# Reading a minibinder interface on a SnoaL-like protein

The target is a SnoaL-like domain-containing protein from Actinomycetota, possibly one domain of a longer chain. Its binding site is mostly helical, with contributions from loops and a strand. The binder has 93 residues.

Target sequence: MPGKASELVAGAKKWAANYGDFPNGEEGAILTIPLRVRGAWDRNDPELLAEVFTDNGSMLVGDEQLKSPAEVREYMKKAFEGAYAGSRLVETPVVIRKLSETVAFAVTKGGIVLAGETEVAPEREVRATWVIVKDGGDWKLLSHQTSPVAG

Starting binder: LHIDKAAYDRADDEVLEVLDEDDSADAERFLTAFIPVEVFVSKYGGDENADLEAFDRLVDRLERARRAIRLDSELGRKLYRAGGRFIAVLRAR

Modelled complex:
Amino acid sequence: MPGKASELVAGAKKWAANYGDFPNGEEGAILTIPLRVRGAWDRNDPELLAEVFTDNGSMLVGDEQLKSPAEVREYMKKAFEGAYAGSRLVETPVVIRKLSETVAFAVTKGGIVLAGETEVAPEREVRATWVIVKDGGDWKLLSHQTSPVAG
Amino acid sequence: LHIDKAAYDRADDEVLEVLDEDDSADAERFLTAFIPVEVFVSKYGGDENADLEAFDRLVDRLERARRAIRLDSELGRKLYRAGGRFIAVLRAR
């Protein structure tokens, strides 16, 4: 059975193949943004998570609108020591679009899998919109917002 | 873009085996740089119109991630070496 890294690479290849060509191979770089968030979450590492964002980046976590990398770092440090300790993030691609040379977005479905769970509970399943921007030559996350599927 | 397929597959397997064992932040950063290279090769391997400057930029980012790996653990040293062999395959084209 392939391991976690192997599954991520295979998933990225499948996602890239289904969502169009970027002539300079940028789809791979854009796709790293959801993967970096998932990786940081799965490690319960708030510093790695904050690194994904632009300086003015924002993330909705539950009812909390976090409005900077510093806010993401501080809130998620507490969350990974409490309610989200041992949790994982599932994100499955629905769509990715490059809107300009510097702006892309993605929609994923999934959500948080709490410690002891094997899948996202139906009441926590979300769609996530990712606004991804090219900032200083690197793609970074400007906004991560979620909506309940069951809501 | 022409890459020795047998050498690539061997080096790829070595990197993935280590990444599947290594939970470190260094490994996560390496994996983040590794995926775009893997995607590029998957889409543009054998394509004579591939953007080689874009590919070289991706390989350079991967090398920087490799050189940032801390070498005070066995898994870090394994990833550093496997990553080096993988990058050597990419640059031999």
């Amino acid at each position: 059975m392939p391991g976690k890294a192997s599954e991520l690479v295979a998933g990225a290849k499948k996602w890239a193949a289904n969502y169009g060509d970027f002539p300079n191979g940028e789809e791979g770089a854009i796709l790293t943004i959801p993967l970096r968030v998932r990786g940081a979450w799965d490690r319960n590492d708030p510093e790695l998570l904050a690194e994904v964002f632009t300086d003015n980046g924002s993330m909705l976590v539950g009812d909390e609108q976090l409005k900077s990398p510093a806010e993401v770092r501080e809130y998620m440090k507490k969350a990974f020591e409490g309610a989200y300790a041992g949790s994982r993030l599932v994100e499955t691609p629905v769509v990715i679009r490059k809107l300009s040379e510097t702006v892309a977005f993605a929609v994923t479905k999934g959500g948080i899998v709490l410690a002891g769970e094997t899948e996202v509970a139906p009441e926590r399943e979300v769609r996530a919109t990712w606004v991804i921007v090219k900032d200083g030559g690197d793609w970074k996350l400007l906004s991560h917002q979620t909506s309940p599927v069951a809501g | 873009l022409h890459i020795d397929k047998a050498a690539y597959d061997r080096a790829d397997d070595e990197v993935l085996e280590v990444l599947d064992e290594d939970d470190s932040a260094d490994a996560e950063r390496f994996l983040t740089a590794f995926i775009p290279v893997e995607v590029f090769v998957s889409k543009y391997g054998g394509d004579e119109n591939a953007d080689l400057e874009a590919f070289d930029r991706l390989v350079d980012r991967l090398e920087r991630a490799r050189r940032a790996i801390r070498l005070d653990s066995e898994l870090g040293r394994k990833l550093y070496r496997a990553g080096g062999r993988f990058i050597a395959v990419l640059r031999a084209r």

All structures here are computed, and each effect comes from comparing predicted interfaces, with nothing measured. Every trial makes substitutions in the parent, the best binder so far, and is judged against it.

## Helix 2 and the loop before it

Trial 1. Binder loop residue D22 only grazes target R43. What does the longer acid in D22E do?

Prediction: The substitution is neutral, and the parent stays. E22 finds no lasting partner, and binder D23 loses its backbone hydrogen bond to target R43. This position seems to contribute little.

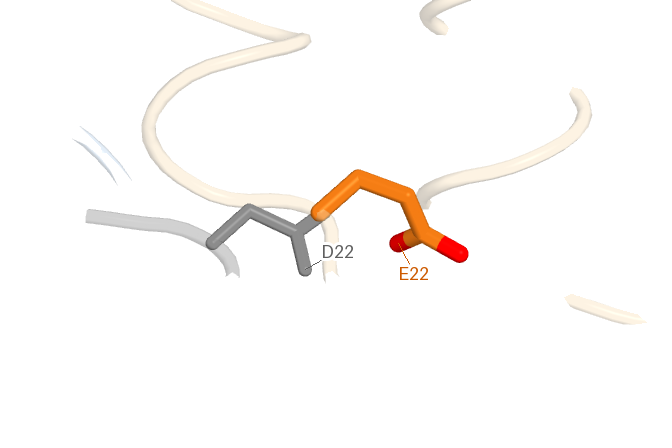
D22E, with no target residue near enough to draw; close-ups show the old side chain in gray, the new in orange and target residues in blue. Here and below, any dashes link polar atoms that lie close in one sampled model; the text counts only contacts that most of the models share.

Trial 2. In helix 2, binder T32 lies against target T32 and R36. How does T32S fare?

Prediction: The modelled interaction gets stronger, and T32S is carried forward. Serine keeps only the R36 contact. Shedding a methyl group while keeping the hydroxyl may let the helix settle more comfortably.

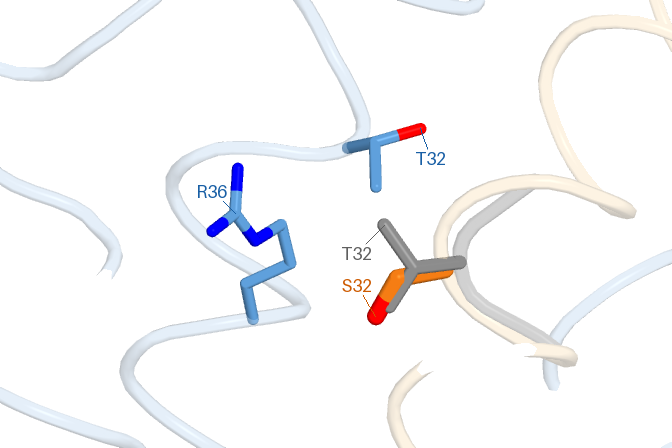
T32S, with target T32 and R36.

Trial 3. Binder P36, further along helix 2, rests on target G28 and A29. What follows from P36K?

Prediction: A large loss. Lysine touches A29 but gives up G28. Such small target residues bring the backbone close, which probably suits a compact ring better than a long, charged chain.

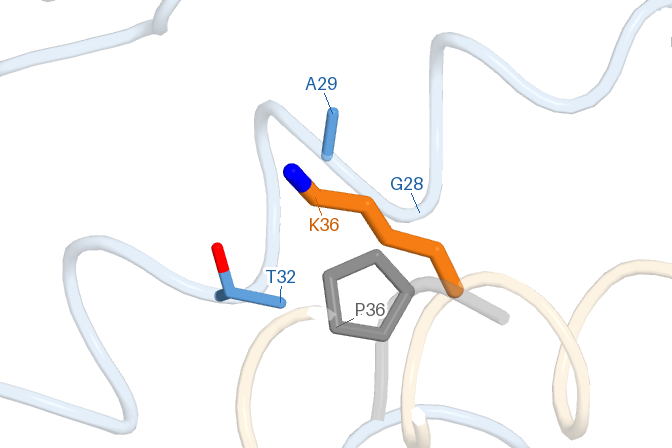
P36K, with target G28, A29 and T32.

Trial 4. Binder R29 in helix 2 contacts target L48 and forms a salt bridge with E51. What is the effect of R29K?

Prediction: It destabilizes the complex. Lysine keeps both interactions, but elsewhere binder L19 leaves target A5, and binder K43 and Y44 lose hydrogen bonds. Arginine may hold the binder in a better position, though the local contacts do not explain the difference.

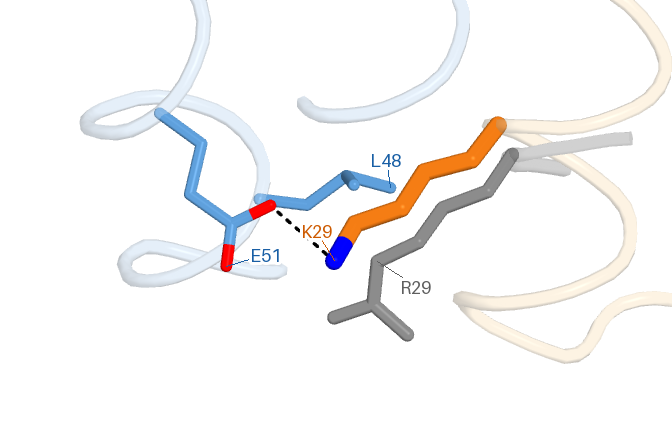
R29K, with target L48 and E51.

## Helix 1, helix 3 and the contacts between them

Trial 5. Binder D20 in helix 1 touches target G3 and hydrogen-bonds to the A5 backbone, while binder F40 in helix 2 covers target G25. How does D20N/F40A compare?

Prediction: The pair comes out behind. N20 adds hydrogen bonding to target S6, but A40 hardly reaches G25. Binder L19 also leaves target A5, and binder K43 loses its bond to the target G20 backbone. Either the missing charge or the missing ring could be responsible.

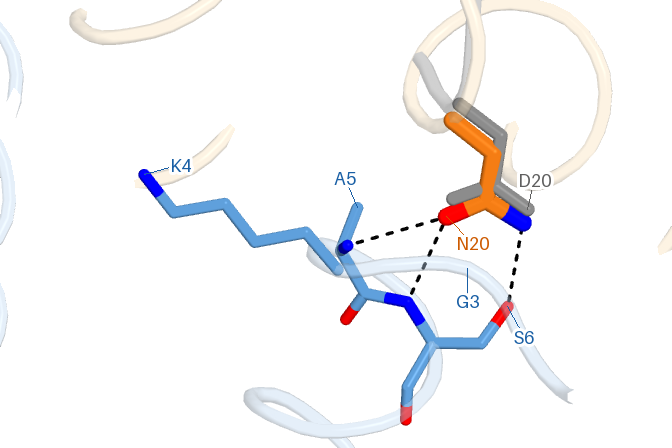
D20N, with target G3, K4, A5 and S6.

Trial 6. Binder R61 in helix 3 forms a salt bridge with target D138. What happens with R61D?

Prediction: The modelled interaction gets weaker. D61 has no consistent target contact, so losing the charge pair is the likely cause.

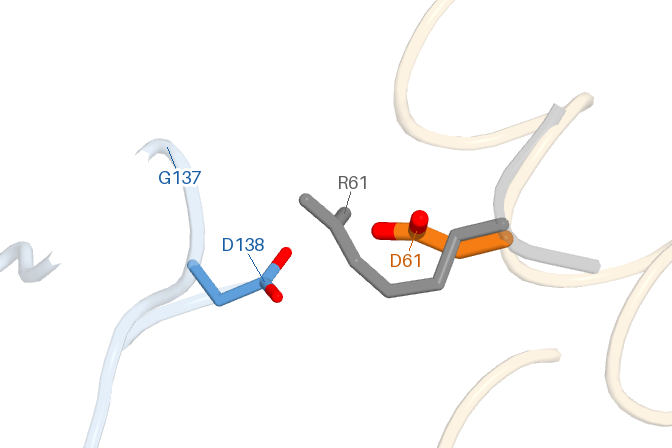
R61D, with target G137 and D138.

Trial 7. Binder D20 meets target G3 and the A5 backbone, and binder P36 sits on target G28 and A29. What does D20F/P36V bring?

Prediction: A loss. F20 lies against target P2 and G3 but cannot accept the hydrogen bond, while V36 keeps proline's partners. Binder I35 gains contact with target V9, and binder K43 loses its bond to target G20. The missing polar contacts may matter, but the substitutions cannot be judged separately.

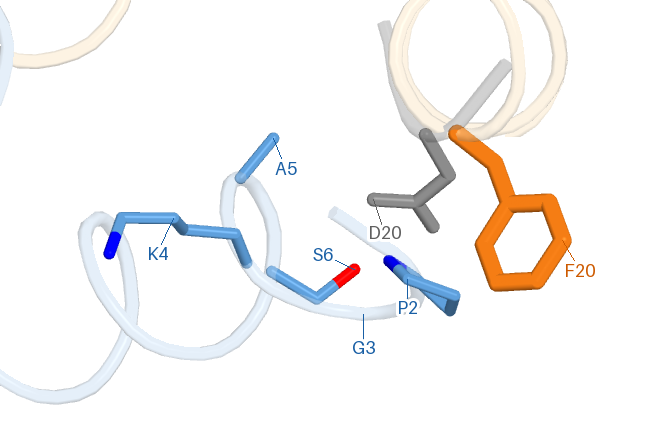
D20F, with target P2, G3, K4, A5 and S6.

Trial 8. In helix 2, binder E38 touches target V9 and pairs with K13, and binder F40 covers target G25. Where does E38V/F40M land?

Prediction: Behind the parent. V38 touches K13 with no salt bridge, and M40 still reaches G25. In helix 1, binder L16 gains target V9 as binder L19 loses target A5. The lost charge pair is a plausible cost, although F40M may contribute.

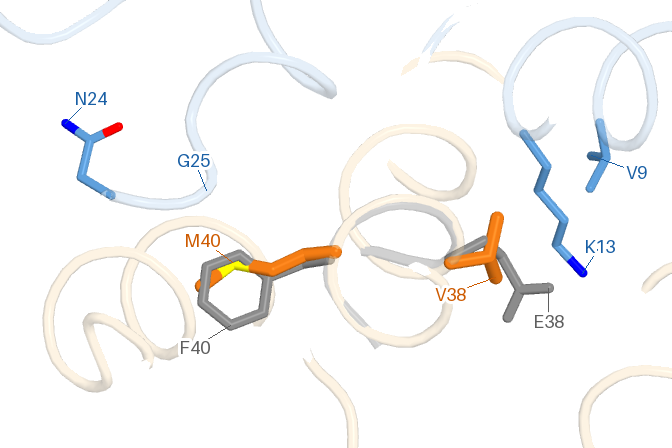
E38V/F40M, with target V9, K13, N24 and G25.

Trial 9. Binder R29 and E38 form salt bridges with target E51 and K13, and touch target L48 and V9, respectively. What comes of R29A/E38R?

Prediction: The pair is strongly deleterious. A29 falls out of contact, and binder E28 also leaves target L48. R38 still touches V9 but places a positive charge near K13. Losing both bridges while adding repulsion probably explains the size of the drop.

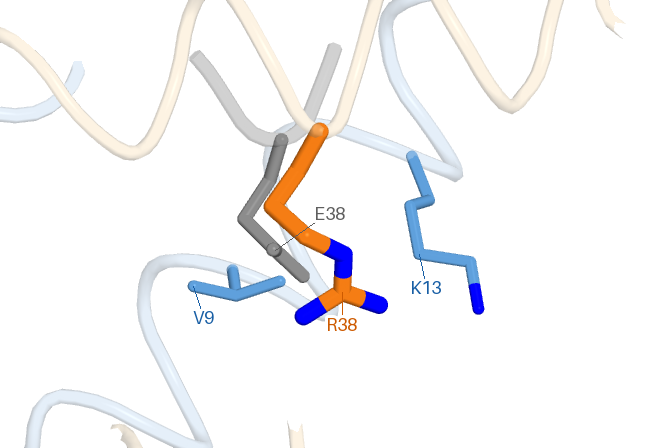
E38R, with target V9 and K13.

Trial 10. In helix 3, binder L58 skims target G25 and A29, and binder R61 pairs with target D138. How does L58Y/R61S do?

Prediction: It destabilizes the complex. Y58 only brushes target N24, G25, E26 and A29, and S61 has no lasting partner. Binder F40 shifts from target G25 to N24, and binder Y44 loses its bond to target E27. As with R61D, the broken salt bridge is a likely contributor.

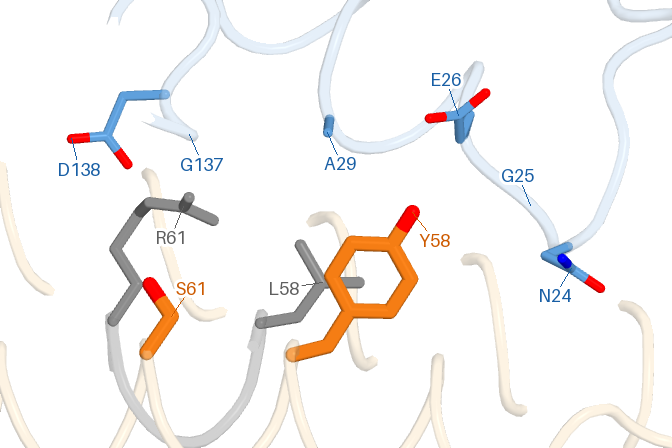
L58Y/R61S, with target N24, G25, E26, A29, G137 and D138.

## Along the face of helix 2

Trial 11. Binder E28 lies against target G39, R43 and L48. What does E28F do here?

Prediction: A gain, and E28F joins the parent. Phenylalanine keeps those neighbours and adds target R36. Despite their charge, arginines offer hydrocarbon stems and flat ends, which together with glycine and leucine probably make a good seat for a ring.

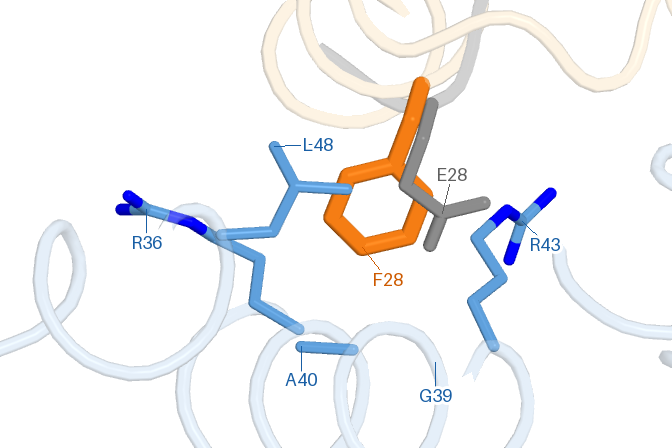
E28F, with target R36, G39, A40, R43 and L48.

Trial 12. Binder E38 contacts target V9 and K13, forming a salt bridge with the latter. What about E38M alone?

Prediction: It comes out behind. Methionine touches both residues but cannot pair with the lysine. This single substitution points to the value of the negative charge, consistent with the valine and arginine variants.

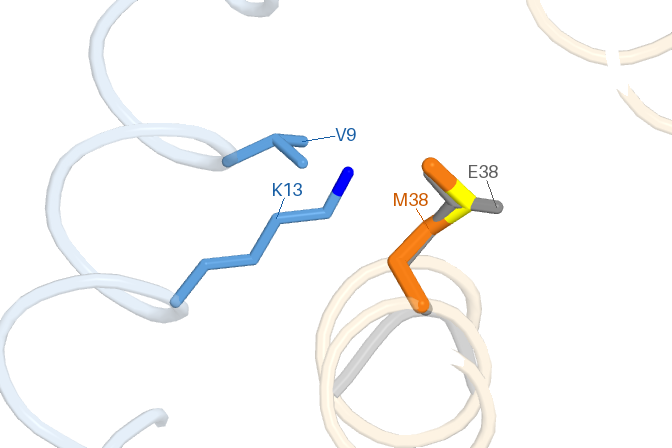
E38M, with target V9 and K13.

Trial 13. Binder I35 sits loosely by target L8, V9, A12, T32 and L35, and binder S42 touches target K13. What is the result of I35M/S42M?

Prediction: The pair stabilizes the complex and is carried forward. M35 settles against L8, V9, A12 and T32, while M42 stays on K13. Binder L16, D20 and F28 gain contact with target V9, S6 and A40, respectively, and binder V39 loses K13. Flexible methionine may fill the largely nonpolar patch better than branched isoleucine, but neither substitution is tested alone.

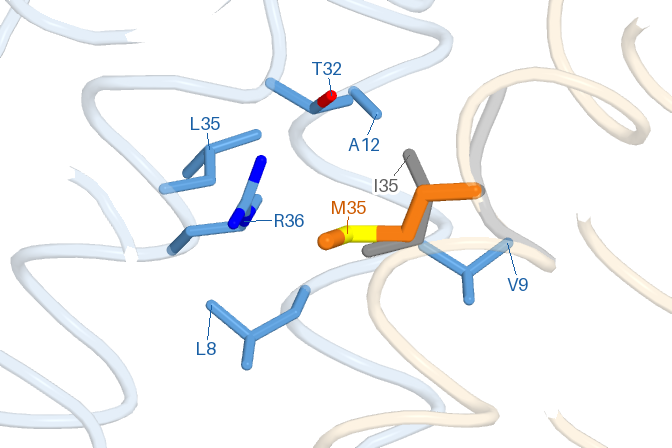
I35M, with target L8, V9, A12, T32, L35 and R36.

Trial 14. Binder Y44 touches target G25 and E27, hydrogen-bonding to E27. How does Y44A compare?

Prediction: It is about level, so the parent keeps tyrosine. A44 loses these contacts, binder L16 leaves target S6, and binder R57 comes near the like charge of target K134. The contacts do not explain why this costs so little.

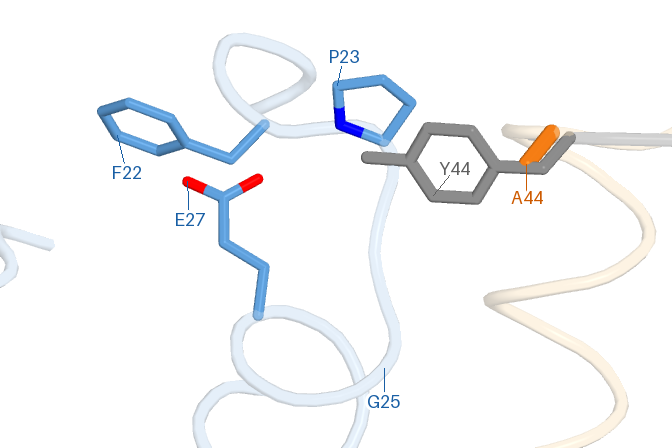
Y44A, with target F22, P23, G25 and E27.

Trial 15. Binder L31 rests on target A5, and binder S32 on target R36. What does L31Y/S32A give?

Prediction: The pair is deleterious. Y31 reaches L8 as well as A5, A32 keeps R36, and binder D23 regains its backbone bond to target R43. The contacts offer no clear cause; tyrosine's bulk or the loss of serine's hydroxyl could be involved.

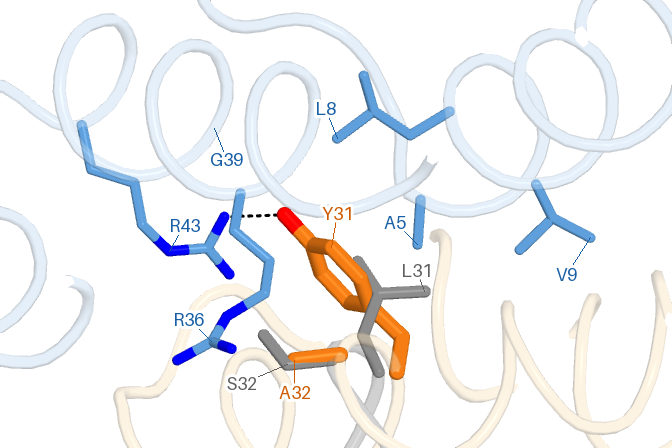
L31Y/S32A, with target A5, L8, V9, R36, G39 and R43.

## The assembled interface

The best design carries E28F/T32S/I35M/S42M. It comes out far ahead of the start in the prediction, with a confidently modelled interface.

Final binder: LHIDKAAYDRADDEVLEVLDEDDSADAFRFLSAFMPVEVFVMKYGGDENADLEAFDRLVDRLERARRAIRLDSELGRKLYRAGGRFIAVLRAR

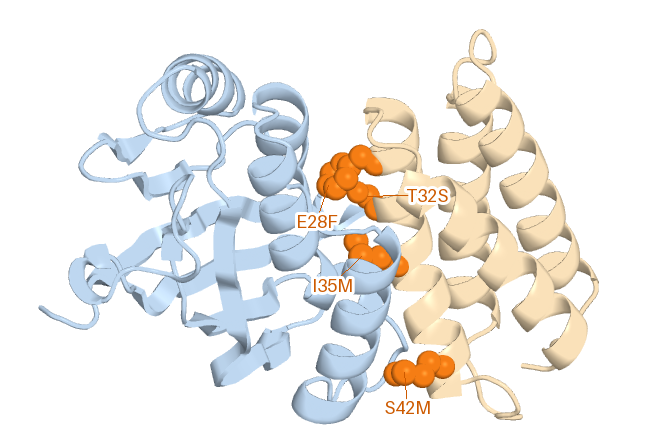
The final complex, with the target pale blue, the binder pale orange and side chains that differ from the start as orange spheres.

## What this target wants

The predictions favor a binder whose helix 2 carries most of the interface. They favor an aromatic ring at binder position 28, against target R36, G39, R43 and L48, and a small serine at 32. Methionines at 35 and 42 are favored as a pair, facing the target's L8, V9 and A12 patch and K13, respectively. Compact proline suits position 36, over target G28 and A29.

Around this core, the models favor keeping complementary charges: binder R29 with target E51, binder E38 with target K13, and binder R61 with target D138. Binder D20, L31 and F40 are reasonable to retain, though they are only changed in pairs. Binder positions 22 and 44 tolerate the substitutions tried.

The predictions argue against lysine at binder position 36 or 29, and against removing or reversing those charges. Added contacts alone do not guarantee a predicted gain.